# Fitting a helical minibinder to UPF0235 protein A3K68_02990

How can a binder cover small, oily patches of a protein without stranding the charged groups around them? That is the problem posed by UPF0235 protein A3K68_02990, from Euryarchaeota, where alanines, valines and prolines lie among arginines and acidic residues.

Target sequence: MAGPIVREVEGHLVLEVVVAPGAARTEVRGEDPWRRALRIRVAAPARAGEANAELVRFLAERLRVPPSSVRIVSGARSNRKRVVLLDVPRDAVERALGTWRT

Starting binder, 94 residues: EEEEEEESEELRRLRRRLRRLRRILDRRERRFRRRFYRKYRRKNPGGNPPPDSPEGRRNRRKFYRRFAKFYAKIQRPIDLIIELKLKISALEQQ

Predicted starting complex, target first:
Amino acid sequence: MAGPIVREVEGHLVLEVVVAPGAARTEVRGEDPWRRALRIRVAAPARAGEANAELVRFLAERLRVPPSSVRIVSGARSNRKRVVLLDVPRDAVERALGTWRT
Amino acid sequence: EEEEEEESEELRRLRRRLRRLRRILDRRERRFRRRFYRKYRRKNPGGNPPPDSPEGRRNRRKFYRRFAKFYAKIQRPIDLIIELKLKISALEQQ
């Protein structure tokens, strides 16, 4: 996973995500090359607090880190979100994102 | 030598504070999981319903709401951790 989807910024990683709420299951839907972000559907309603919490839960589970290692720092009320990943190695993110296709 | 030692001491101080915050968060996250799991078992004594069933979906929604409340309470400590990691990174780059 290269370019702007995952970046290293001064002691942590930053992941770009486009979220679609209201899904039956939370799942990665691949990359969005136009928006330079990872597409994720969330099984939560469009209420920002619930969709954001489900996104955090899902990422923490897939990356095998505590929820406190996942922080939405931008786009809390938007479908495009910037997520800080704390104490997560780049290769772990790349492996998890590479296995999320289909 | 004196300047180098002062920077070392500051870096050690910041790292200790970061470790303390991480330990506090870890304890809170474990407590949340234990309390939720205990309640969940009490309400589902026959075991977990299928995830895609109506009951399974209802249980997931309850978890998400409780998780959202918990997560809101720890956002300030997480933001402080991010700030500390930036300060540490800046000192390590010098």

The binder's second helix runs across a target helix and adjoining strands, while its first helix reaches target Ser68 and Asp87. All structures and binding changes here are computed, with none measured in a laboratory. Each trial applies mutations to the working design, the best binder so far.

## The central helix and its flanks

What follows from Phe63Tyr/Phe67Met/Lys85Ser? Binder Phe63 rests on target Arg57, Phe67 covers target Ala53, Val56, Arg57 and Pro67, and Lys85 pairs with target Asp87.

Computed binding falls sharply, and no reliable pose emerges. Losing a central ring and a salt bridge together may be too costly.

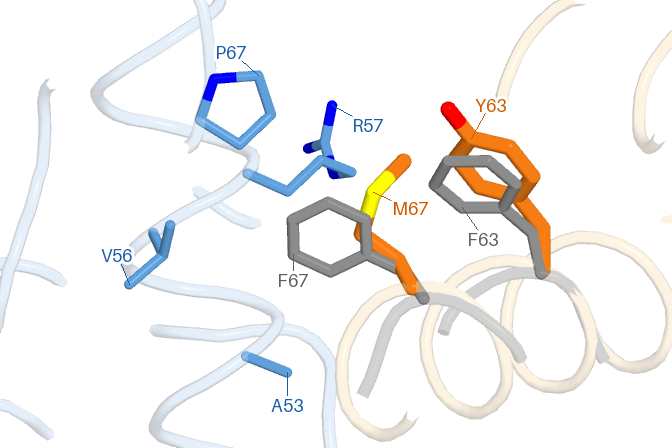
Phe67Met and Phe63Tyr overlaid on the earlier pose near target Ala53, Val56, Arg57 and Pro67, with old side chains gray, new ones orange and target residues blue. Only one of the repeated predictions is pictured each time, with dashes for its possible hydrogen bonds; the discussion ignores those that don't recur across predictions.

How does Arg22Lys/Arg65Asn/Gln75Arg fare? Arg22 forms a salt bridge with target Asp87, Arg65 grazes target Glu50, and Gln75 hydrogen-bonds to target Arg71.

Computed binding drops steeply, leaving the binder's placement uncertain. An arginine at 75 would face another positive charge, a plausible source of repulsion.

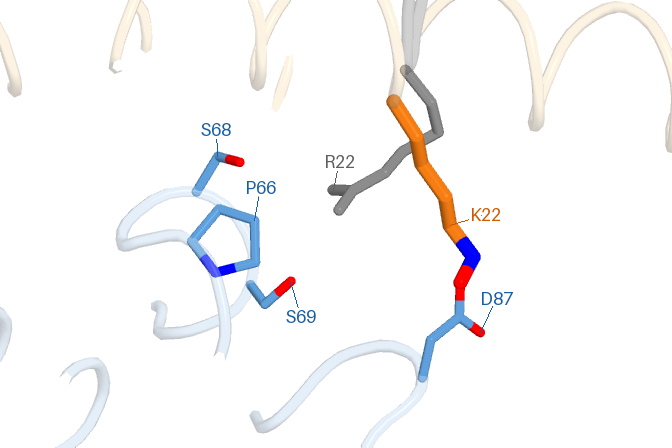
Arg22Lys near target Ser68 and Asp87.

What about Arg60Phe/Tyr71Gln/Gln75Ala? Arg60 brushes target Ala24, Tyr71 lies on target Val56 and hydrogen-bonds to the target's Val70 backbone, and Gln75 holds target Arg71.

Computed binding goes far down, without a dependable pose. Glutamine probably covers a valine poorly, and alanine has no side-chain group for hydrogen bonding.

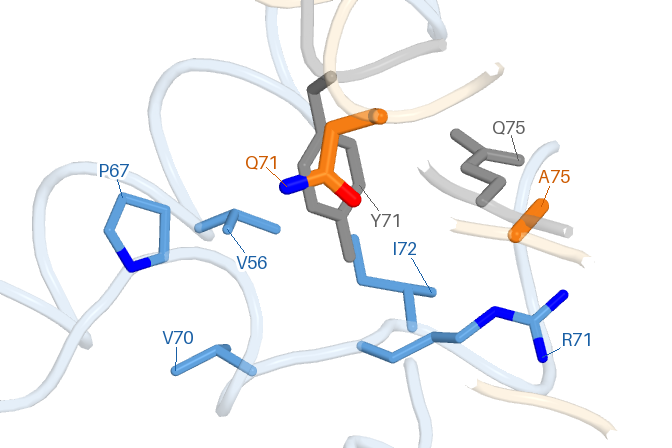
Tyr71Gln and Gln75Ala near target Val56, Val70 and Arg71.

Where does Arg22Gln/Glu29Asp/Arg33Tyr/Arg58Glu lead? Arg22 pairs with target Asp87 and Glu29 hydrogen-bonds to the side chain and backbone of target Ser68; the other two make no lasting contact.

Computed binding goes down. Gln22 offers Asp87 only a neutral hydrogen bond, Asp29 touches target Pro66 but misses the Ser68 backbone, and Gln75 stops packing on target Arg71. Weaker polar pairing may be responsible.

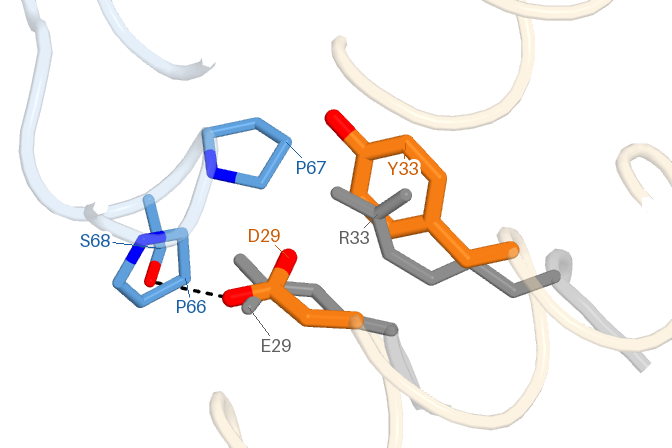
Glu29Asp and Arg33Tyr near target Pro66, Pro67 and Ser68.

## Around target Arg71 and Ser68

What does Leu25Gln/Gln75Asp/Ile82Val do? Leu25 sits against target Ser68, Gln75 against target Arg71, and Ile82 across target Arg71, Val84 and Leu86.

Computed binding plunges, and the pose becomes unreliable. Aspartate might suit an arginine, but any benefit is perhaps outweighed by thinner nonpolar packing at 25 and 82.

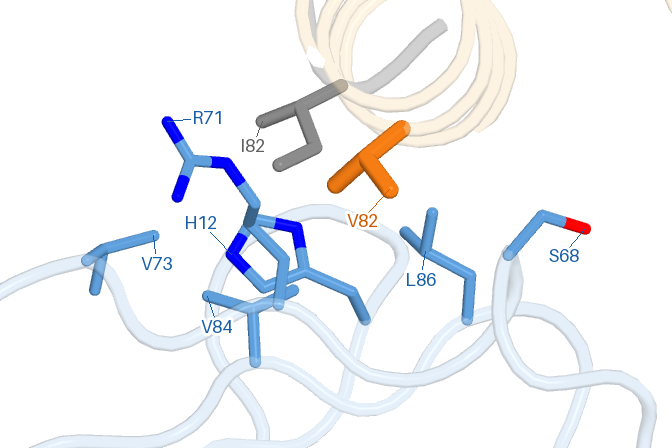
Ile82Val overlaid on the earlier pose near target Arg71, Val84 and Leu86.

What happens with Gln75Asp/Asp79Gln/Ile81Phe? Gln75 and Asp79 both engage target Arg71, the latter through a salt bridge, while Ile81 skims target Leu86.

The result is a large drop in computed binding, with no settled pose. Moving the acid one helical turn may spoil its alignment with Arg71, though the added ring could also interfere.

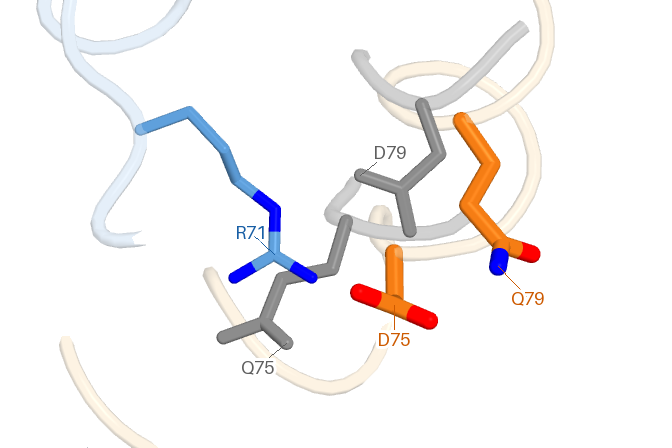
Asp79Gln and Gln75Asp overlaid on the earlier pose beside target Arg71.

How does Leu25Phe/Glu29Val/Arg65Asn turn out? Leu25 and Glu29 share target Ser68, and Arg65 makes glancing contact with target Glu50.

Computed binding goes down heavily, and no clear placement is found. Valine cannot reproduce the glutamate's hydrogen bonds, and phenylalanine may crowd the serine.

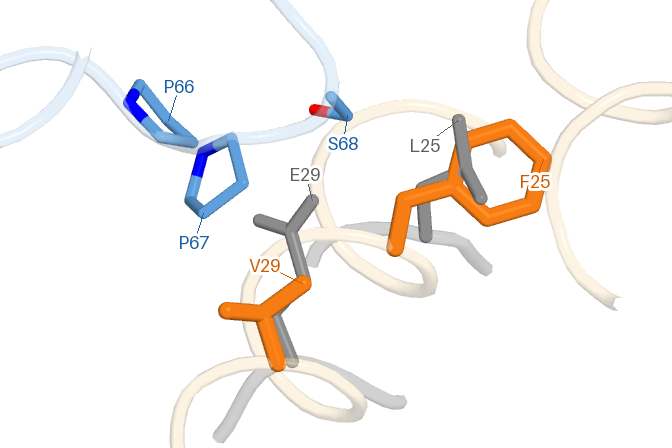
Glu29Val and Leu25Phe near target Pro66, Pro67 and Ser68.

## From target Glu10 to the helix face

What comes of Arg61His/Leu86Thr/Ala90Arg? Of these binder residues, only Leu86 has a steady contact, against target Glu10.

Computed binding goes up, and this becomes the working design. Thr86 still touches Glu10, Arg90 forms a salt bridge with it, and Arg22 gains a hydrogen bond to target Ser68. His61 makes no steady contact. More polar surroundings probably suit the glutamate, although no mutation is tested alone.

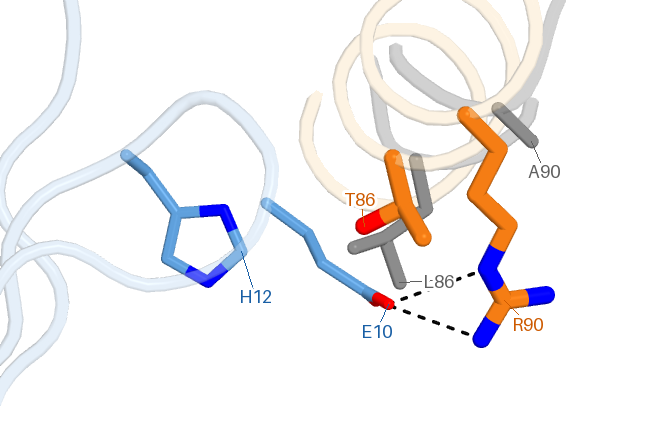
Leu86Thr and Ala90Arg near target Glu10 and His12.

What is the effect of Ser8Leu/Tyr64Trp/Phe67Tyr? Ser8 has no regular partner, Tyr64 hydrogen-bonds to target Glu54 and touches target Arg57, and Phe67 spans target Ala53, Val56, Arg57 and Pro67.

Computed binding declines. Trp64 reaches target Ala44 and Glu50 but lacks the hydrogen bond, Tyr67 retains only Pro67, and binder Tyr71 leaves that proline. The larger rings seem to fit poorly in this setting.

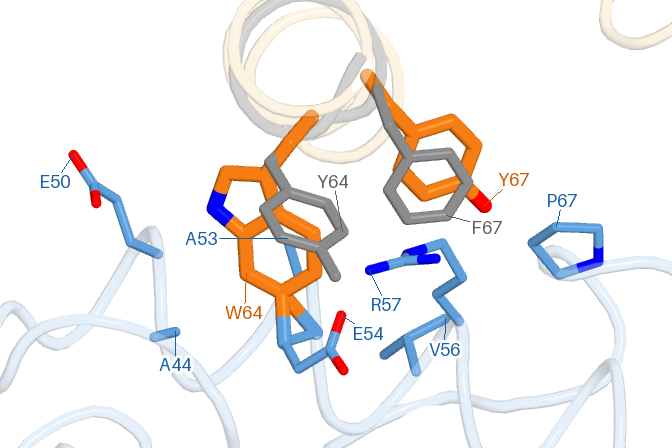
Tyr64Trp and Phe67Tyr near target Ala44, Glu54, Arg57 and Pro67.

And Arg22Lys/Tyr71Leu/Ile78Val? Arg22 engages target Asp87 and Ser68, Tyr71 contacts target Val56, Pro67 and the Val70 backbone, and Ile78 lies on target Ser68 and Arg71.

Computed binding rises, so all three mutations carry forward. Lys22 keeps the salt bridge, Val78 keeps both partners, and Leu71 settles on target Ala53 and Val56. Hydrogen bonds are lost at 22 and 71, so the gain may reflect a closer fit of smaller side chains.

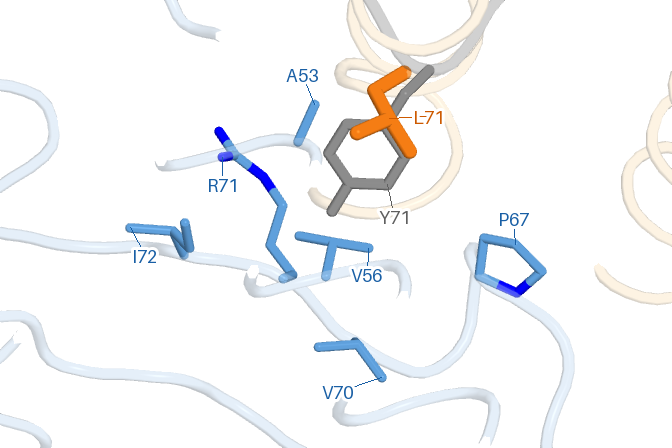
Tyr71Leu near target Ala53, Val56, Pro67 and Val70.

## The aromatic patch and the proline turn

How does Glu29Asp/Arg60Lys/Arg65Tyr/Phe67Trp compare? Glu29 now rests on target Pro66, Arg60 grazes target Ala43, Arg65 has no steady partner, and Phe67 covers its patch around target Val56.

Computed binding holds about level, and the working design stays. Asp29 hydrogen-bonds to target Ser68 and its backbone, and binder Arg33, Tyr64 and Phe70 add contacts, but Trp67 leaves target Ala53 and Val56. Gains and losses may cancel.

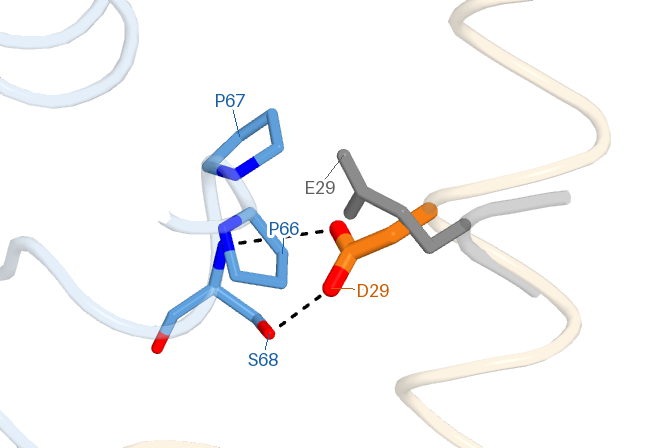
Glu29Asp beside target Pro66, Pro67 and Ser68.

What does Asp52Gly/Ser53Thr/Tyr64Trp bring? The two loop residues have no steady target contact. Tyr64 touches target Ala44 and Glu50 and hydrogen-bonds to target Glu54 and the Ala43 backbone.

Computed binding is essentially unchanged, so nothing is kept. Trp64 spreads onto target Pro45 and Ala53, and His61 also meets Pro45. The wider coverage may merely offset the lost backbone hydrogen bond.

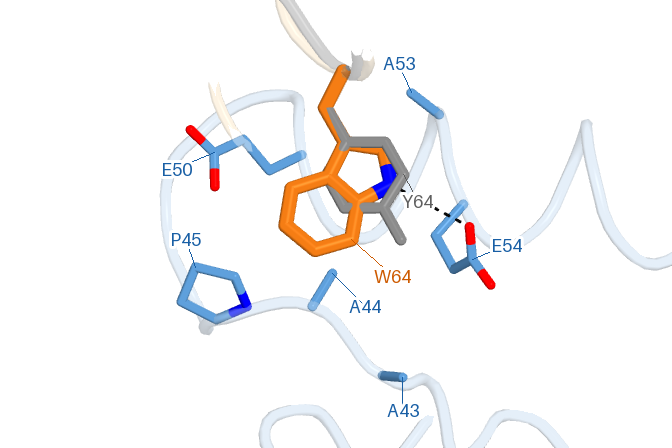
Tyr64Trp near target Ala43, Ala44, Pro45 and Glu54.

What about Leu25Phe/Glu29Asp/Thr86Ser? The original residues touch target Ser68, Pro66 and Glu10, respectively.

Computed binding sinks a long way, with no trustworthy pose. Asp29 has already appeared in a variant that held level, so suspicion falls on the bulk of Phe25 or the methyl group lost at 86.

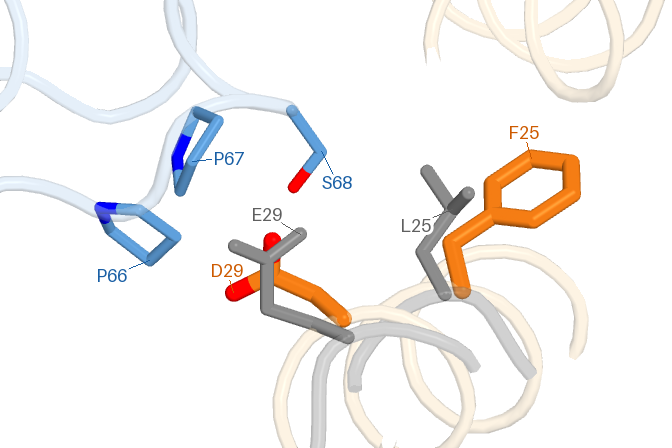
Glu29Asp and Leu25Phe near target Pro66, Pro67 and Ser68.

Where does Glu29Gln/Leu71Ile/Ile82Lys take the design? Glu29 meets target Pro66, Leu71 covers target Ala53 and Val56, and Ile82 lies over target Arg71, Val84 and Leu86.

Computed binding goes sharply down, and the pose is unresolved. Lysine at 82 is a likely liability, bringing positive charge onto a nonpolar patch beside an arginine.

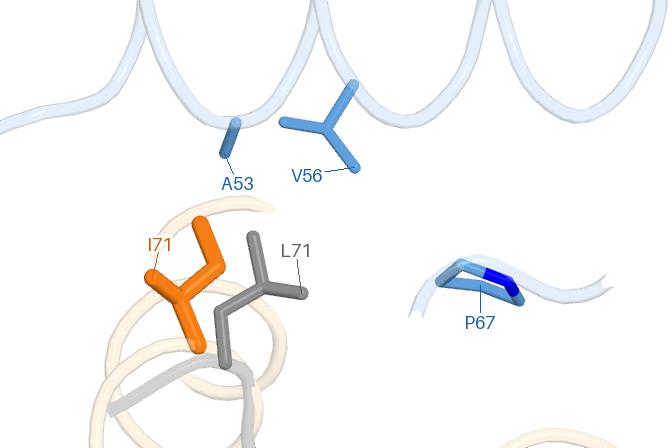
Leu71Ile overlaid on the earlier pose near target Ala53, Val56 and Pro67.

## Polar contacts around the core

What follows from Pro51Glu/Asp52Val/Ala68Phe/Asp79Glu? Pro51 and Asp52 lack steady target contacts, Ala68 brushes target Ala53, and Asp79 pairs with target Arg71.

Computed binding falls greatly. Glu79 keeps the salt bridge and Phe68 touches target Gly49, so the contacts do not explain the loss.

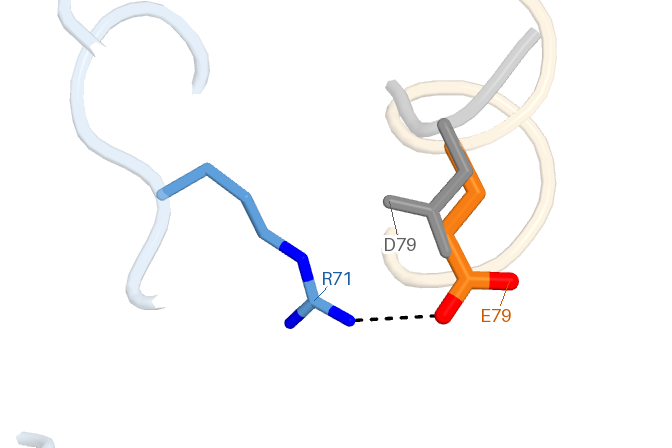
Asp79Glu beside target Arg71.

How does Leu25Val/Glu29Lys/Arg60Tyr fare? Leu25 contacts target Ser68, Glu29 contacts target Pro66, and Arg60 skims target Ala43.

A steep fall in computed binding leaves no credible pose. Valine may be too short at 25, and lysine cannot accept hydrogen bonds from Ser68 as an acid can.

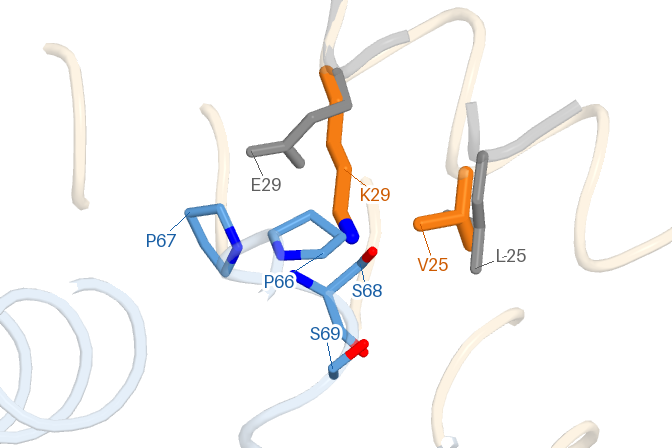
Glu29Lys and Leu25Val overlaid on the earlier pose near target Pro66 and Ser68.

What results from Glu29Asp/Tyr37Val/Tyr64Trp/Phe67Tyr? Glu29 touches target Pro66, and Tyr37 has no steady partner. Tyr64 sits by target Ala43, Ala44, Glu50 and Glu54, and Phe67 by target Ala53, Val56, Arg57 and Pro67.

Computed binding goes up, making this the working design. Asp29 hydrogen-bonds to target Ser68 and its backbone. Trp64 adds target Pro45 while still bonding to Glu54, and Tyr67 keeps all its partners except Val56. Binder His61 gains target Pro45 and Arg47, and Phe70 gains target Pro67.

The same two rings accompanied a loss when the binder had Tyr71. The smaller Leu71 may give them room, though other residues differ too.

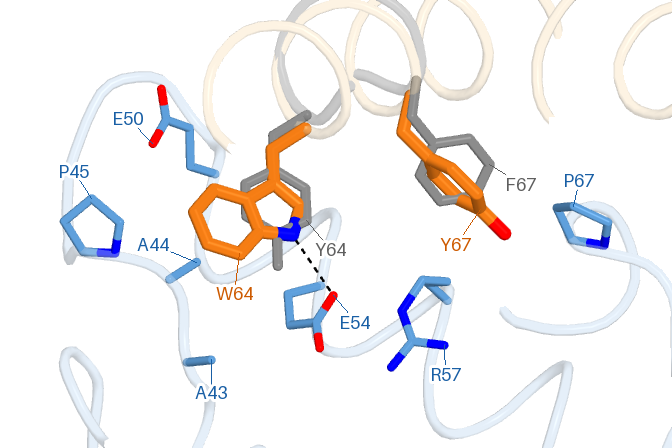
Tyr64Trp and Phe67Tyr near target Pro45, Glu54, Arg57 and Pro67.

What does Asp29Glu/Arg60Tyr/Val78Ala do? Asp29 hydrogen-bonds to target Ser68, Arg60 grazes target Ala24 and Ala43, and Val78 lies against target Ser68 and Arg71.

Computed binding drops markedly. Glu29 preserves the hydrogen bonds, and new ones link Tyr60 to the target's Ala43 and Ala44 backbone and binder Asn48 to target Arg57. However, Ala78 loses Ser68, His61 loses target Pro45 and Arg47, and Trp64 loses Ala43. Tyr60 may gain its contacts at its neighbors' expense.

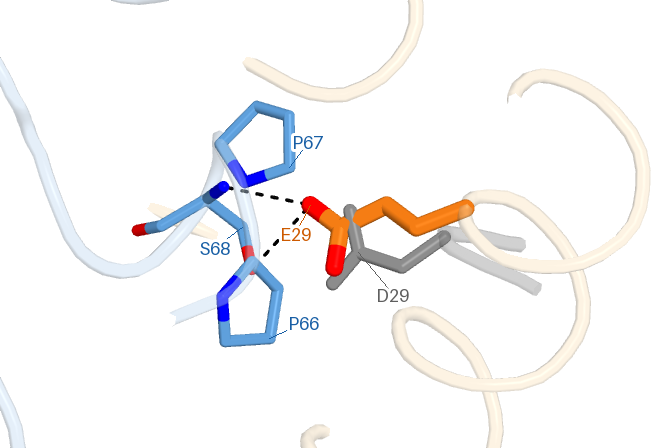
Asp29Glu beside target Pro66, Pro67 and Ser68.

What happens with Asp29Leu/Phe63Met/Lys85Arg? Asp29 holds target Ser68, Phe63 rests on target Arg57, and Lys85 touches target Leu86 while pairing with target Asp87.

Computed binding goes far down, with no dependable placement. Arginine preserves the charge at 85, so the likelier costs are the hydrogen bonds lost at 29 and the ring lost at 63.

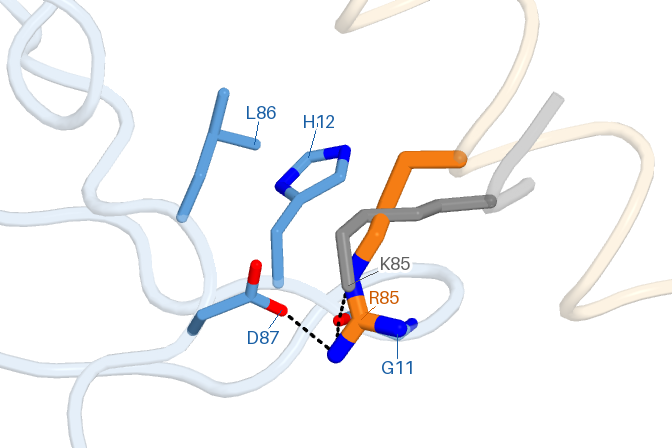
Lys85Arg near target Leu86 and Asp87.

## What this target wants

The best design comes from the Glu29Asp/Tyr37Val/Tyr64Trp/Phe67Tyr trial and also carries Arg61His/Leu86Thr/Ala90Arg and Arg22Lys/Tyr71Leu/Ile78Val. Its computed binding is far above that of the start, with a confidently predicted interface.

Its sequence: EEEEEEESEELRRLRRRLRRLKRILDRRDRRFRRRFVRKYRRKNPGGNPPPDSPEGRRNRHKFWRRYAKFLAKIQRPVDLIIELKTKISRLEQQ

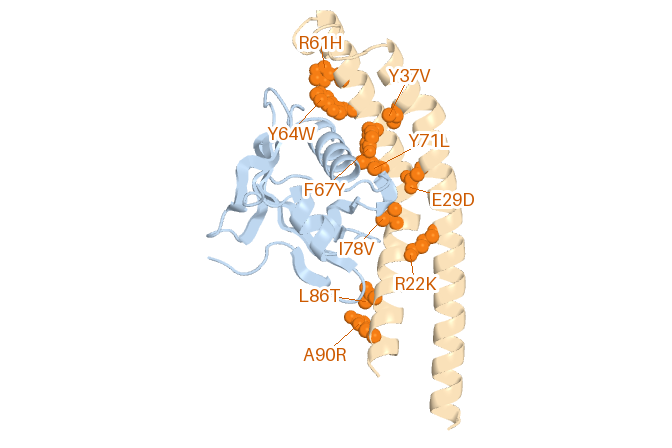
The final complex, with the target pale blue, the binder pale orange and side chains that differ from the start as orange spheres.

The predictions favor aromatic residues at binder positions 63, 64 and 67, covering the target's helix face and nearby prolines. Trp64 and Tyr67 do best alongside Leu71, which covers target Val56. Medium-sized aliphatic side chains continue the interface: Leu25, Ile74 and Val78 around target Ser68, and Ile82 over target Val84 and Leu86.

Around this core, the predictions favor matched polar partners: Asp29 for target Ser68, Gln75 and Asp79 for target Arg71, Lys22 and Lys85 for target Asp87, Thr86 and Arg90 for target Glu10, and His61 near target Arg47 and Glu50.

They disfavor variants that replace Leu25, Gln75 or Ile82, remove the acid at 29, or put an aromatic ring at 60. Because the mutations always come in groups, these preferences apply most securely to combinations, and each single-position lesson remains an inference.